# Mutating a nanobody against a Streptomyces dioxygenase

An arginine on one of the target's loops stood out at this site, meeting the starting nanobody through both a salt bridge and a hydrogen bond. The target was a 2OG-Fe dioxygenase family protein from Streptomyces, possibly a single domain of it. Nothing was assayed: all structures and binding effects here were computed.

Target sequence: MPSAEVWACLPFRVLASAGQDGQATPEGRHRDGVTLVSSLLIGRENVTGGESSVYDMAGAPVLTTTLSEPGSLLLGDDRHTLHEVSPIRPLDPAQGTRRDVLVTTLLPR

Starting nanobody: QVQLQESGGGLVQAGGSLRLSCAASGSPISRYTTTWYRQAPGKQREWVATMDEQGRIAYASSVEGRFTLSRDNAKNTVYLQMNSLKPEDTAVYYCNLERYYDSYWGQGTQVTVSS

Co-folded model of the target and the binder:
């Protein structure tokens, strides 16, 4: 297991269905308490939402984007920004929905 | 605050066409997932089609091949082109815009398809 004092790399899968939102950031706007945070989109299937929002410490928007293509990467300065991801919902409500992201955090010693 | 107005409904004979509009004010419609639903009297609301902010589209199997979604960002409007209409398409059609926890509905537009 990677050390939280150096860096961590964790896969996250978020599922959703009609009437059952997927929550990539159930805590909402937050920081992870590290120096750098990255989100790498591995894939998404039948997904709406999942918009990444990044804010400065005063709450002003810095960046809003939806990772859409596999391999898209968002890097954040976790010391000076807050971030969140909007709810995940199905595009076609008759089908299941998933979003897979690899999250890497770095806390240099 | 976002406001929606559906329009374009009416009476049409089977085999005919209508184009419904969902016009938004207060925010760019392209920021939202736009969904059309319909509801016939005495029936539950039925999903028709969805377009997300990136322009990806899904259709209910009952309308695929006959209905087409499109978006005009300059007019801040999403359109539902309905071709080859059948009497079973008769319903009130509703537009929904959704982003994050915000959800906005229009008042609906009646579509009636006669034999």
């Amino acid at each position: 297991m990677p050390s939280a004092e150096v860096w961590a790399c964790l896969p996250f899968r978020v599922l959703a269905s009609a009437g059952q939102d997927g929550q990539a950031t159930p805590e909402g706007r937050h920081r992870d308490g590290v120096t750098l945070v990255s989100s790498l989109l591995i894939g998404r299937e039948n997904v709406t939402g999942g918009e990444s929002s990044v804010y400065d410490m005063a709450g002003a928007p810095v960046l809003t984007t939806t990772l859409s293509e596999p391999g898209s990467l968002l890097l954040g300065d976790d010391r000076h920004t807050l971030h969140e991801v909007s709810p995940i919902r199905p595009l076609d409500p008759a089908q299941g929905t998933r979003r897979d992201v690899l999250v890497t955090t770095l806390l240099p010693r | 605050q976002v406001q929606l107005q559906e329009s374009g409904g009416g009476l049409v004979q089977a085999g005919g066409s209508l184009r419904l509009s969902c016009a938004a004010s207060g925010s760019p419609i392209s920021r939202y997932t736009t969904t059309w639903y319909r509801q016939a009297p005495g029936k539950q609301r039925e999903w028709v089609a969805t377009m997300d902010e990136q322009g990806r589209i899904a259709y209910a199997s009952s309308v695929e091949g006959r209905f087409t979604l499109s978006r005009d960002n300059a007019k801040n409007t999403v359109y539902l082109q309905m071709n080859s209409l059948k009497p079973e398409d008769t319903a009130v059609y509703y537009c929904n815009l959704e982003r994050y926890y915000d959800s906005y509905w229009g008042q609906g537009t009646q579509v009636t398809v006669s034999s």

Residues were numbered sequentially along each chain, without an antibody numbering scheme. The arginine was target Arg89, paired with Glu98 in the binder's CDR3. CDR2 lay along target Arg44, Thr48, Thr66 and Leu91, and framework Trp47 rested against target Asp92 and Pro93. Each mutant was compared with its parent, the best design up to that point.

## Asp52Glu

Binder Asp52, in CDR2, sat against target Thr48. With glutamate in its place, the binder was predicted to bind far worse, and the parent was kept. No reliable bound arrangement emerged. The charge was unchanged, so the extra methylene may have been too much for the space.

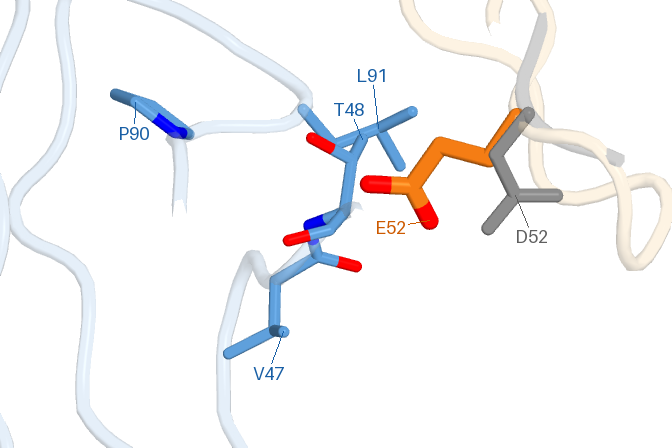
Asp52Glu laid onto the parent's pose near target Val47, Thr48 and Leu91, with the old side chain gray, the new one orange and target residues blue. In every panel, a dashed line is a polar contact in that particular model; the description keeps to bonds found in a majority of the models.

## Tyr100Phe

In CDR3, binder Tyr100 lay against target Glu51 and Ser86 and hydrogen-bonded to Ser53, while its backbone bonded to Arg89. The mutant's predicted engagement remained about steady, so tyrosine stayed. Phenylalanine lost the Ser53 bond, kept the other contacts and also reached target Glu84, suggesting that the hydroxyl was dispensable.

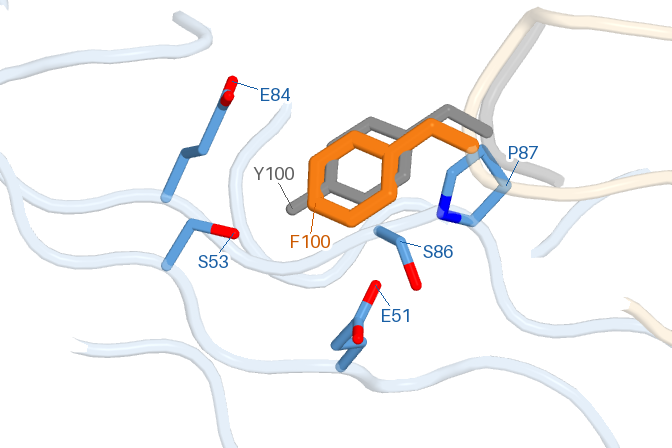
Tyr100Phe with target Glu51, Ser53, Glu84 and Ser86.

## Gln54Leu and Arg99Tyr

Binder Gln54, in CDR2, hydrogen-bonded to target Arg44, and Arg99, in CDR3, formed a salt bridge with target Glu51. Once both were replaced, the binder was expected to grip more tightly, and this mutant became the parent.

Leu54 settled against target Thr66. Tyr99 both leaned on Glu51 and hydrogen-bonded to it, while binder Tyr100 lost its contact with that glutamate. Leucine can cover a threonine's methyl group, and tyrosine offers a carboxylate a hydrogen-bond donor along with a broad ring. Closer packing may have outweighed the lost polar pairings, though neither mutation could be credited alone.

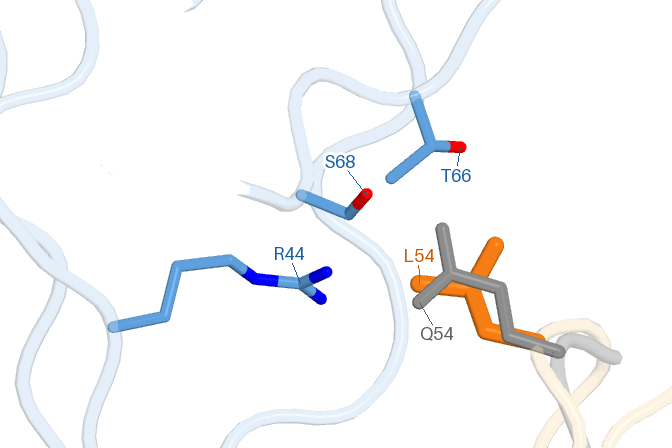
Gln54Leu with target Arg44, Thr66 and Ser68.

## Thr33Phe

Binder Thr33, in CDR1, only grazed target Thr48. Following the change to phenylalanine, modelled binding was far weaker, and the mutation was dropped. The complex could not be placed with any certainty. A light contact did not necessarily mean spare room, and the rigid ring probably crowded the Thr48 loop.

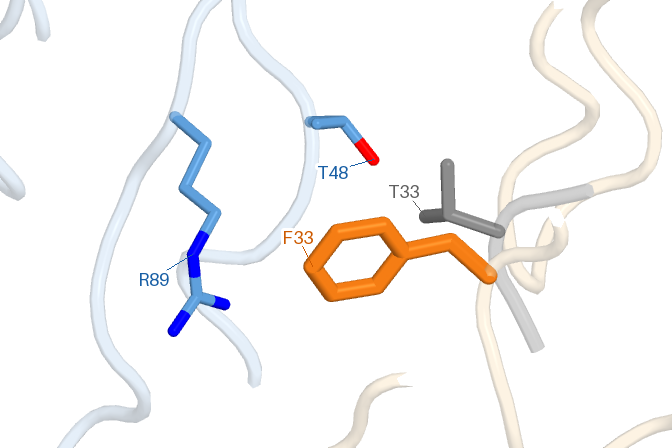
Thr33Phe with target Thr48 and Arg89.

## Thr33Ser and Tyr100Gly

Binder Thr33 brushed target Thr48, while Tyr100 now rested on target Ser86 and Pro87 and kept its backbone bond to Arg89. With both mutations in place, the computed binding was worse, and the parent stood.

Ser33 brushed Thr48 much as before. Gly100 preserved the backbone bond but lost the side-chain packing. Removing the ring, and perhaps loosening CDR3, seemed the likelier cause, although the two mutations were not separated.

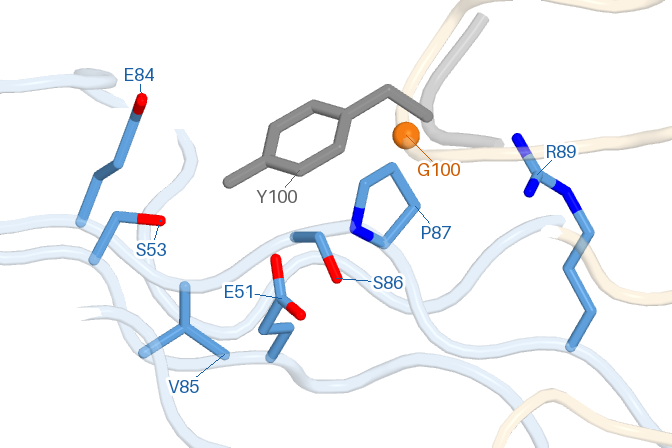
Tyr100Gly with target Ser86, Pro87 and Arg89 among its neighbors.

## Arg56Tyr and Ala58Lys

In CDR2, binder Arg56 hydrogen-bonded to the backbone of target Ser68, close to the similarly charged target Arg44. Binder Ala58 lay against target Leu91 and Asp92. Predicted engagement held roughly level, and neither mutation was carried forward.

Tyr56 made only glancing contact with target Arg44, Ser68, Glu69 and Leu91, and Lys58 kept alanine's partners. Relief of the charge repulsion may have offset the lost hydrogen bond.

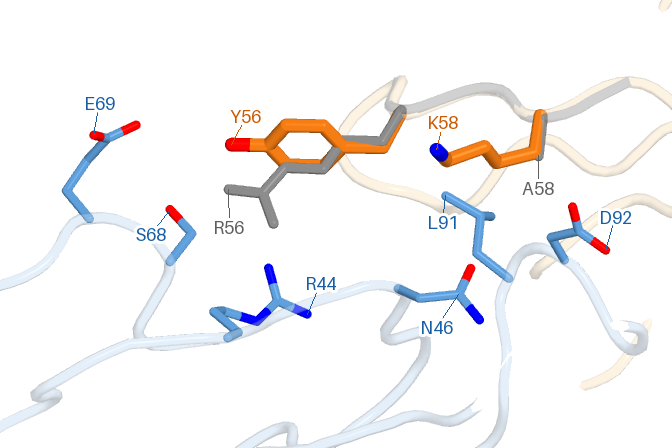
Arg56Tyr and Ala58Lys with target Arg44, Ser68, Glu69, Leu91 and Asp92.

## Thr33Lys

Binder Thr33, at the fringe of target Thr48, was changed to lysine. The mutant was expected to grip more loosely than the parent and was set aside. Lys33 actually made fuller contact with Thr48, so the contacts alone did not explain the loss. Fitting a long, positive side chain near target Arg89 may have carried a cost.

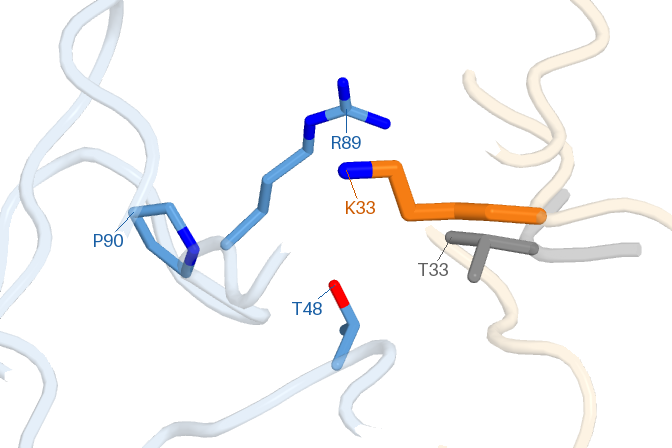
Thr33Lys with target Thr48, Arg89 and Pro90.

## Glu53Gln and Leu54Arg

Binder Glu53, in CDR2, lightly touched target Gly49 and Thr66, and Leu54 rested on Thr66. After these mutations, predicted binding was much weaker, and the parent was retained.

Gln53 skimmed target Thr48 and Gly49. Arg54 left Thr66 to lie against Ser68 and hydrogen-bond to it, and binder Arg56 was no longer close to target Arg44. Neither apparent benefit was enough. The loss of leucine's packing or a more positive CDR2 facing Arg44 could have been responsible.

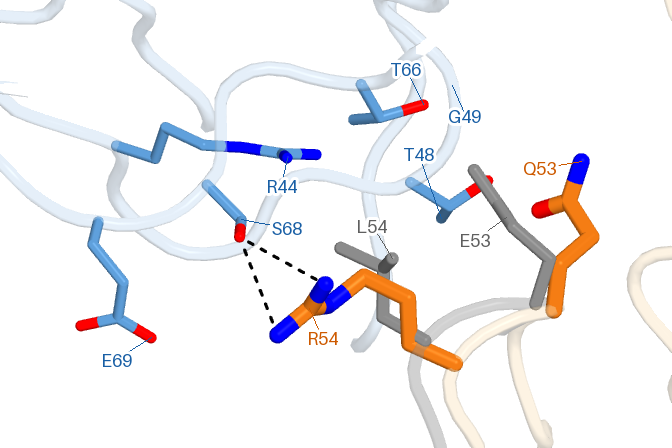
Glu53Gln and Leu54Arg with target Arg44, Thr48, Gly49, Thr66 and Ser68.

## Asp52Ser

Binder Asp52, still against target Thr48, was replaced by serine. With this mutation, the binder was predicted to bind better, and it became the new parent.

Ser52 kept the Thr48 contact, and its neighbors adjusted. Binder Glu53 gained a hydrogen bond to the backbone of target Gly49, Leu54 extended its packing to Ser68, and Arg56 no longer sat close to target Arg44. A smaller, uncharged residue probably let CDR2 seat more closely, consistent with the poor result for glutamate.

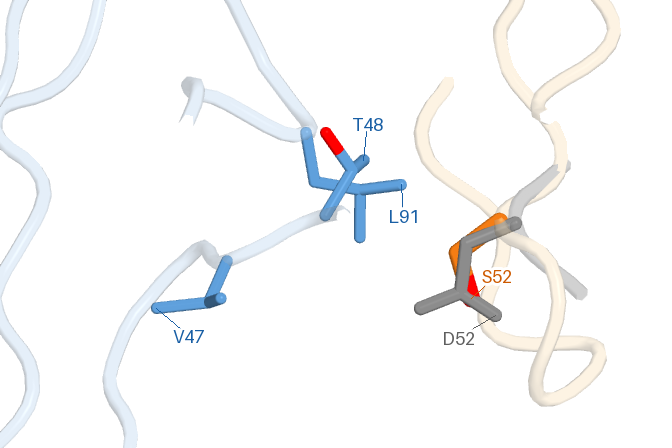
Asp52Ser with target Val47, Thr48 and Leu91.

## Arg56Lys

In the new parent, binder Arg56 formed a salt bridge with target Glu69. The lysine mutant's modelled engagement was essentially unchanged, and arginine stayed. Lys56 lost the bridge and merely brushed target Leu91. The ion pair evidently added little, as is common when water competes for both charges.

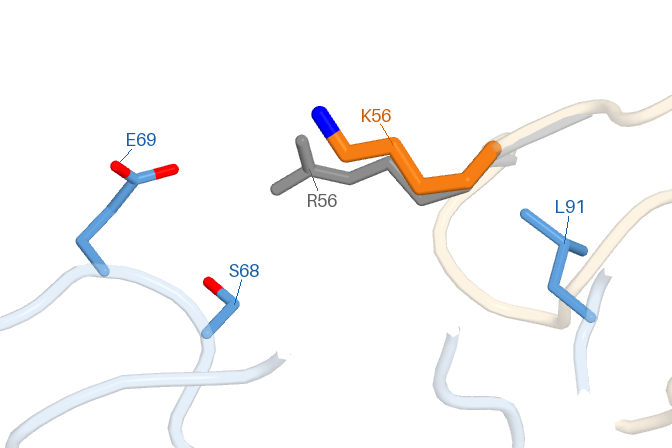
Arg56Lys with target Ser68, Glu69 and Leu91.

## Pro28Ala

Binder Pro28, in CDR1, had no lasting contact with the target. With alanine there, the expected grip about matched the parent's, and the mutation was not adopted. Ala28 also stayed clear of the target, and proline's rigidity did not appear necessary.

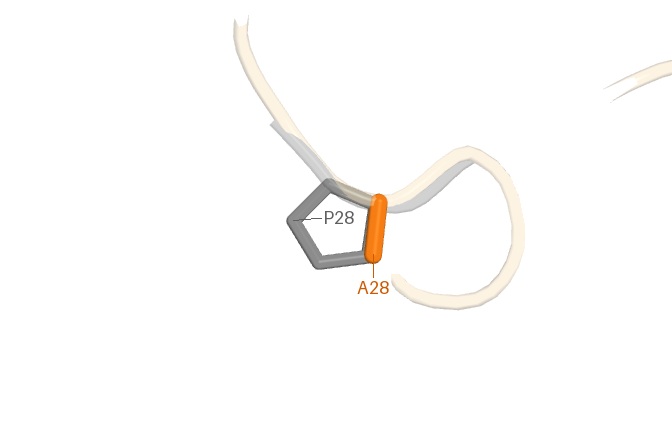
Pro28Ala, with no target residue near enough to draw.

## Arg31Lys

Binder Arg31, also in CDR1, made no consistent target contact. Following the swap to lysine, computed binding was about as strong as before, so the parent remained. Lys31 found no partner either, as might be expected of a charge-preserving change outside the interface.

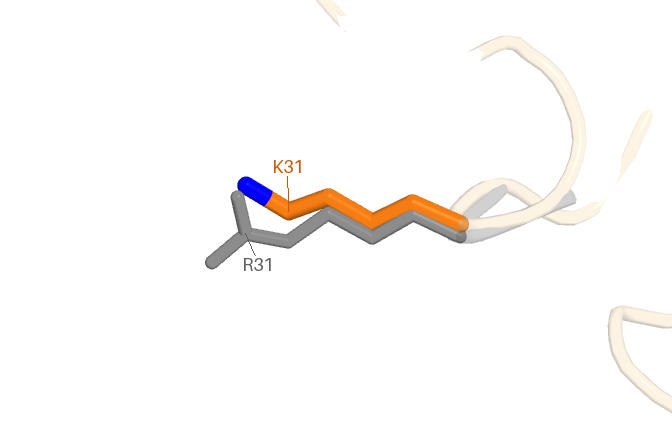
Arg31Lys, with no target residue within drawing range.

## Thr33Ala

Binder Thr33 now sat squarely against target Thr48. With alanine in place, the binder was predicted to bind about equally well, and threonine was kept. Ala33 maintained the contact, so a methyl group seemed sufficient where phenylalanine and lysine had been costly.

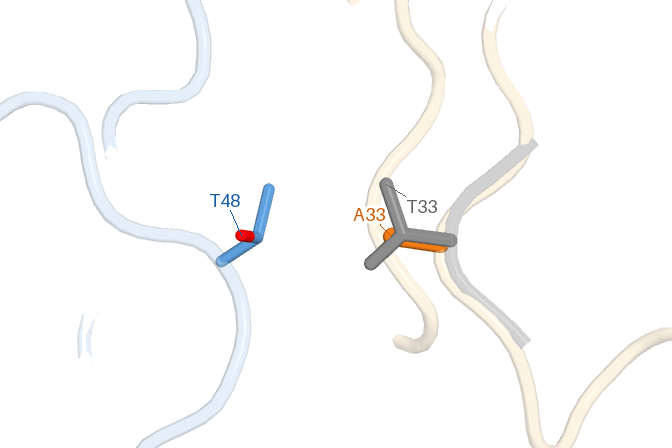
Thr33Ala with target Thr48.

## Thr34Val and Arg56Lys

Binder Thr34, in CDR1, had no regular target partner, whereas Arg56 paired with target Glu69. Predicted engagement stayed about level, and both mutations were left behind. Val34, similar in shape to threonine, remained out of contact. Lys56 again gave up the salt bridge for a slight touch on target Leu91, supporting the view that the bridge was optional.

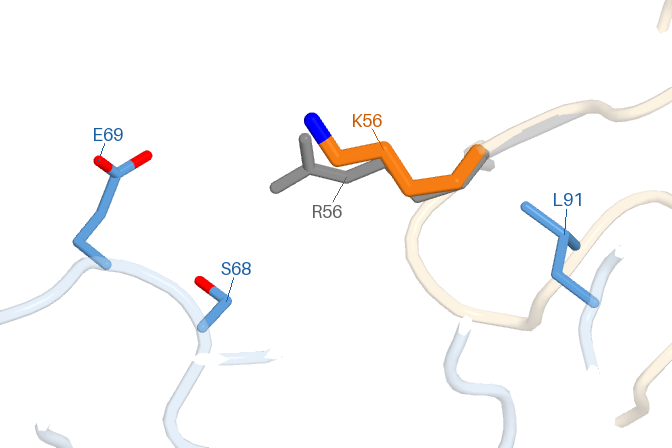
Arg56Lys with target Ser68, Glu69 and Leu91.

## Ser52Arg and Glu53Thr

Binder Ser52 lay against target Thr48, and Glu53 hydrogen-bonded to the backbone of target Gly49. Once both were mutated, the expected grip was far looser, and the parent stood. No dependable docking was found. Arginine probably overfilled position 52, and threonine may have been too short to reach Gly49, but their effects could not be separated.

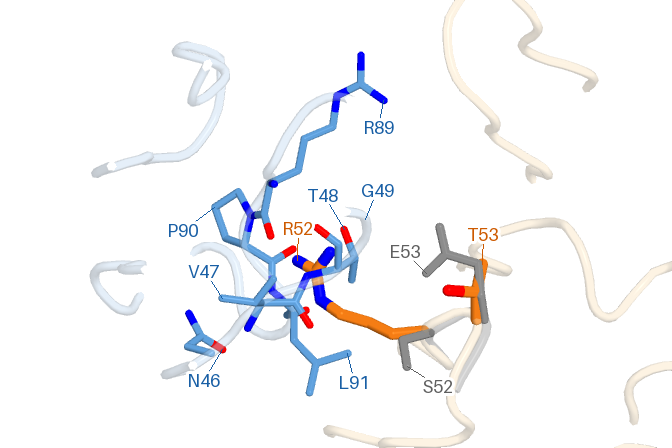
Ser52Arg and Glu53Thr laid onto the parent's pose near target Thr48, Gly49, Arg89 and Leu91.

## Glu53Leu

Binder Glu53, with its bond to the target Gly49 backbone, was changed on its own to leucine. Modelled binding became far weaker, and the mutant was discarded. It gave no trustworthy complex. Leucine's side chain cannot hydrogen-bond, and a branched, nonpolar group probably suited this stretch of backbone poorly.

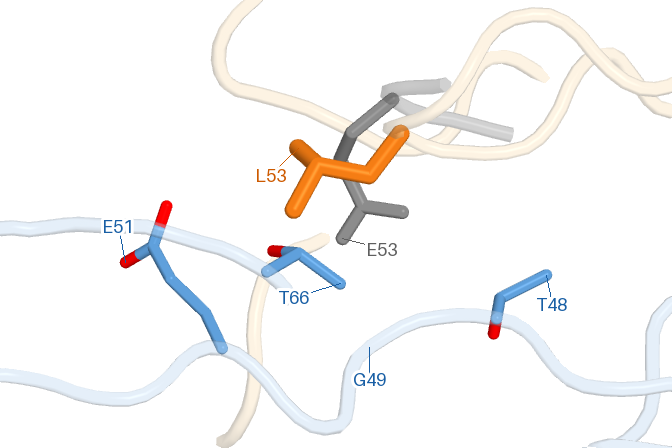
Glu53Leu laid onto the parent's pose near target Thr48, Gly49, Glu51 and Thr66.

## Leu54Phe and Ile57Val

In CDR2, binder Leu54 covered target Thr66 and Ser68, while Ile57 just reached target Leu91. With both mutations in place, predicted binding was far worse, and neither was kept.

Phe54 touched Thr66 but lost Ser68, and binder Arg56 lost its bridge to target Glu69. Val57 behaved much like isoleucine. Because that bridge had seemed expendable, a poor fit of the flat ring was the more plausible cause, though it was not tested alone.

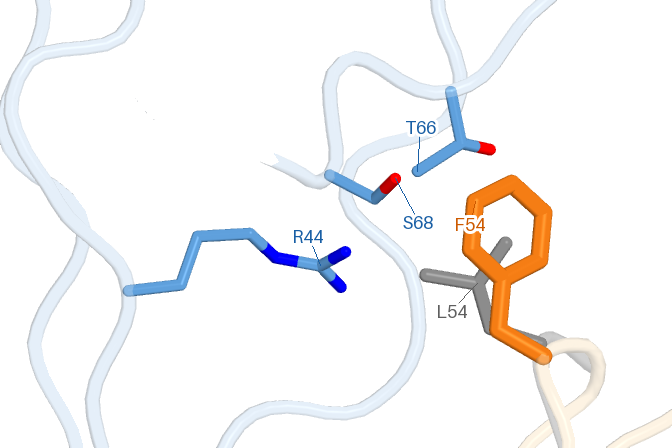
Leu54Phe with target Arg44, Thr66 and Ser68.

## Leu54Gly and Ala58Gly

Binder Leu54 rested on target Thr66 and Ser68, and Ala58 on target Leu91 and Asp92. The double glycine mutant's computed engagement fell sharply, leaving the parent in place.

Gly54 lost hold of the target, and Gly58 only skimmed Leu91. Binder Arg56 traded its Glu69 bridge for proximity to target Arg44, and even Glu98 in CDR3 lost its packing against target Arg89. Stripping these side chains and making CDR2 more flexible probably unsettled the wider interface.

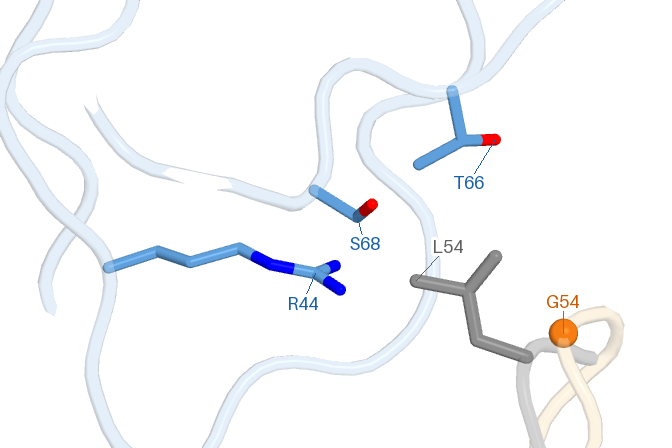
Leu54Gly with target Arg44, Thr66 and Ser68.

## The resulting design

The best design carried Asp52Ser, Gln54Leu and Arg99Tyr. It was predicted to bind far better than the starting nanobody, with a confidently modelled interface.

Final sequence: QVQLQESGGGLVQAGGSLRLSCAASGSPISRYTTTWYRQAPGKQREWVATMSELGRIAYASSVEGRFTLSRDNAKNTVYLQMNSLKPEDTAVYYCNLEYYYDSYWGQGTQVTVSS

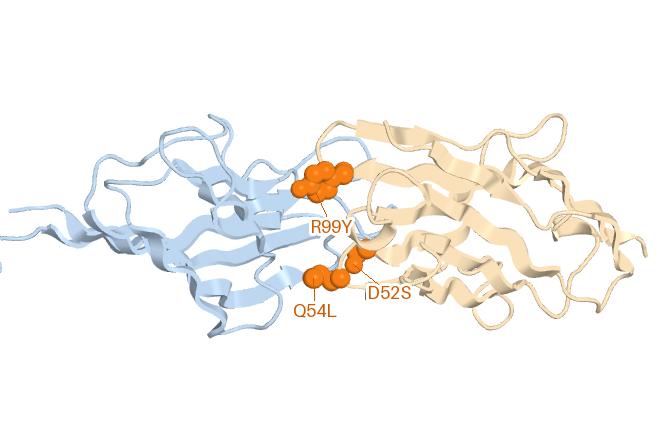
The final complex, with the target pale blue, the binder pale orange and side chains that differ from the start as orange spheres.

## What this target wanted from a binder

The predictions favored small binder residues around target Thr48: serine at 52, and threonine or alanine at 33. Beside them, they favored Glu53 for the target Gly49 backbone and Leu54 for Thr66 and Ser68. Every mutant that replaced either of these fared far worse, although only Glu53Leu did so in isolation.

In CDR3, the favored design set Tyr99 against target Glu51 and an aromatic ring at 100 over Glu84, Ser86 and Pro87. Binder Glu98 held target Arg89, Tyr101 met Gln23 and Pro87, and Trp47, Thr50 and Ala58 covered the loop from Leu91 to Pro93. Of these five, only Ala58 was varied, so their importance was inferred largely from contacts.

Binder positions 28, 31, 34 and 56 tolerated the substitutions tried. The predictions argued against long or bulky side chains at 33 and 52, leucine at 53, and glycines in place of packing residues. Overall, they favored a close fit over preserving every salt bridge.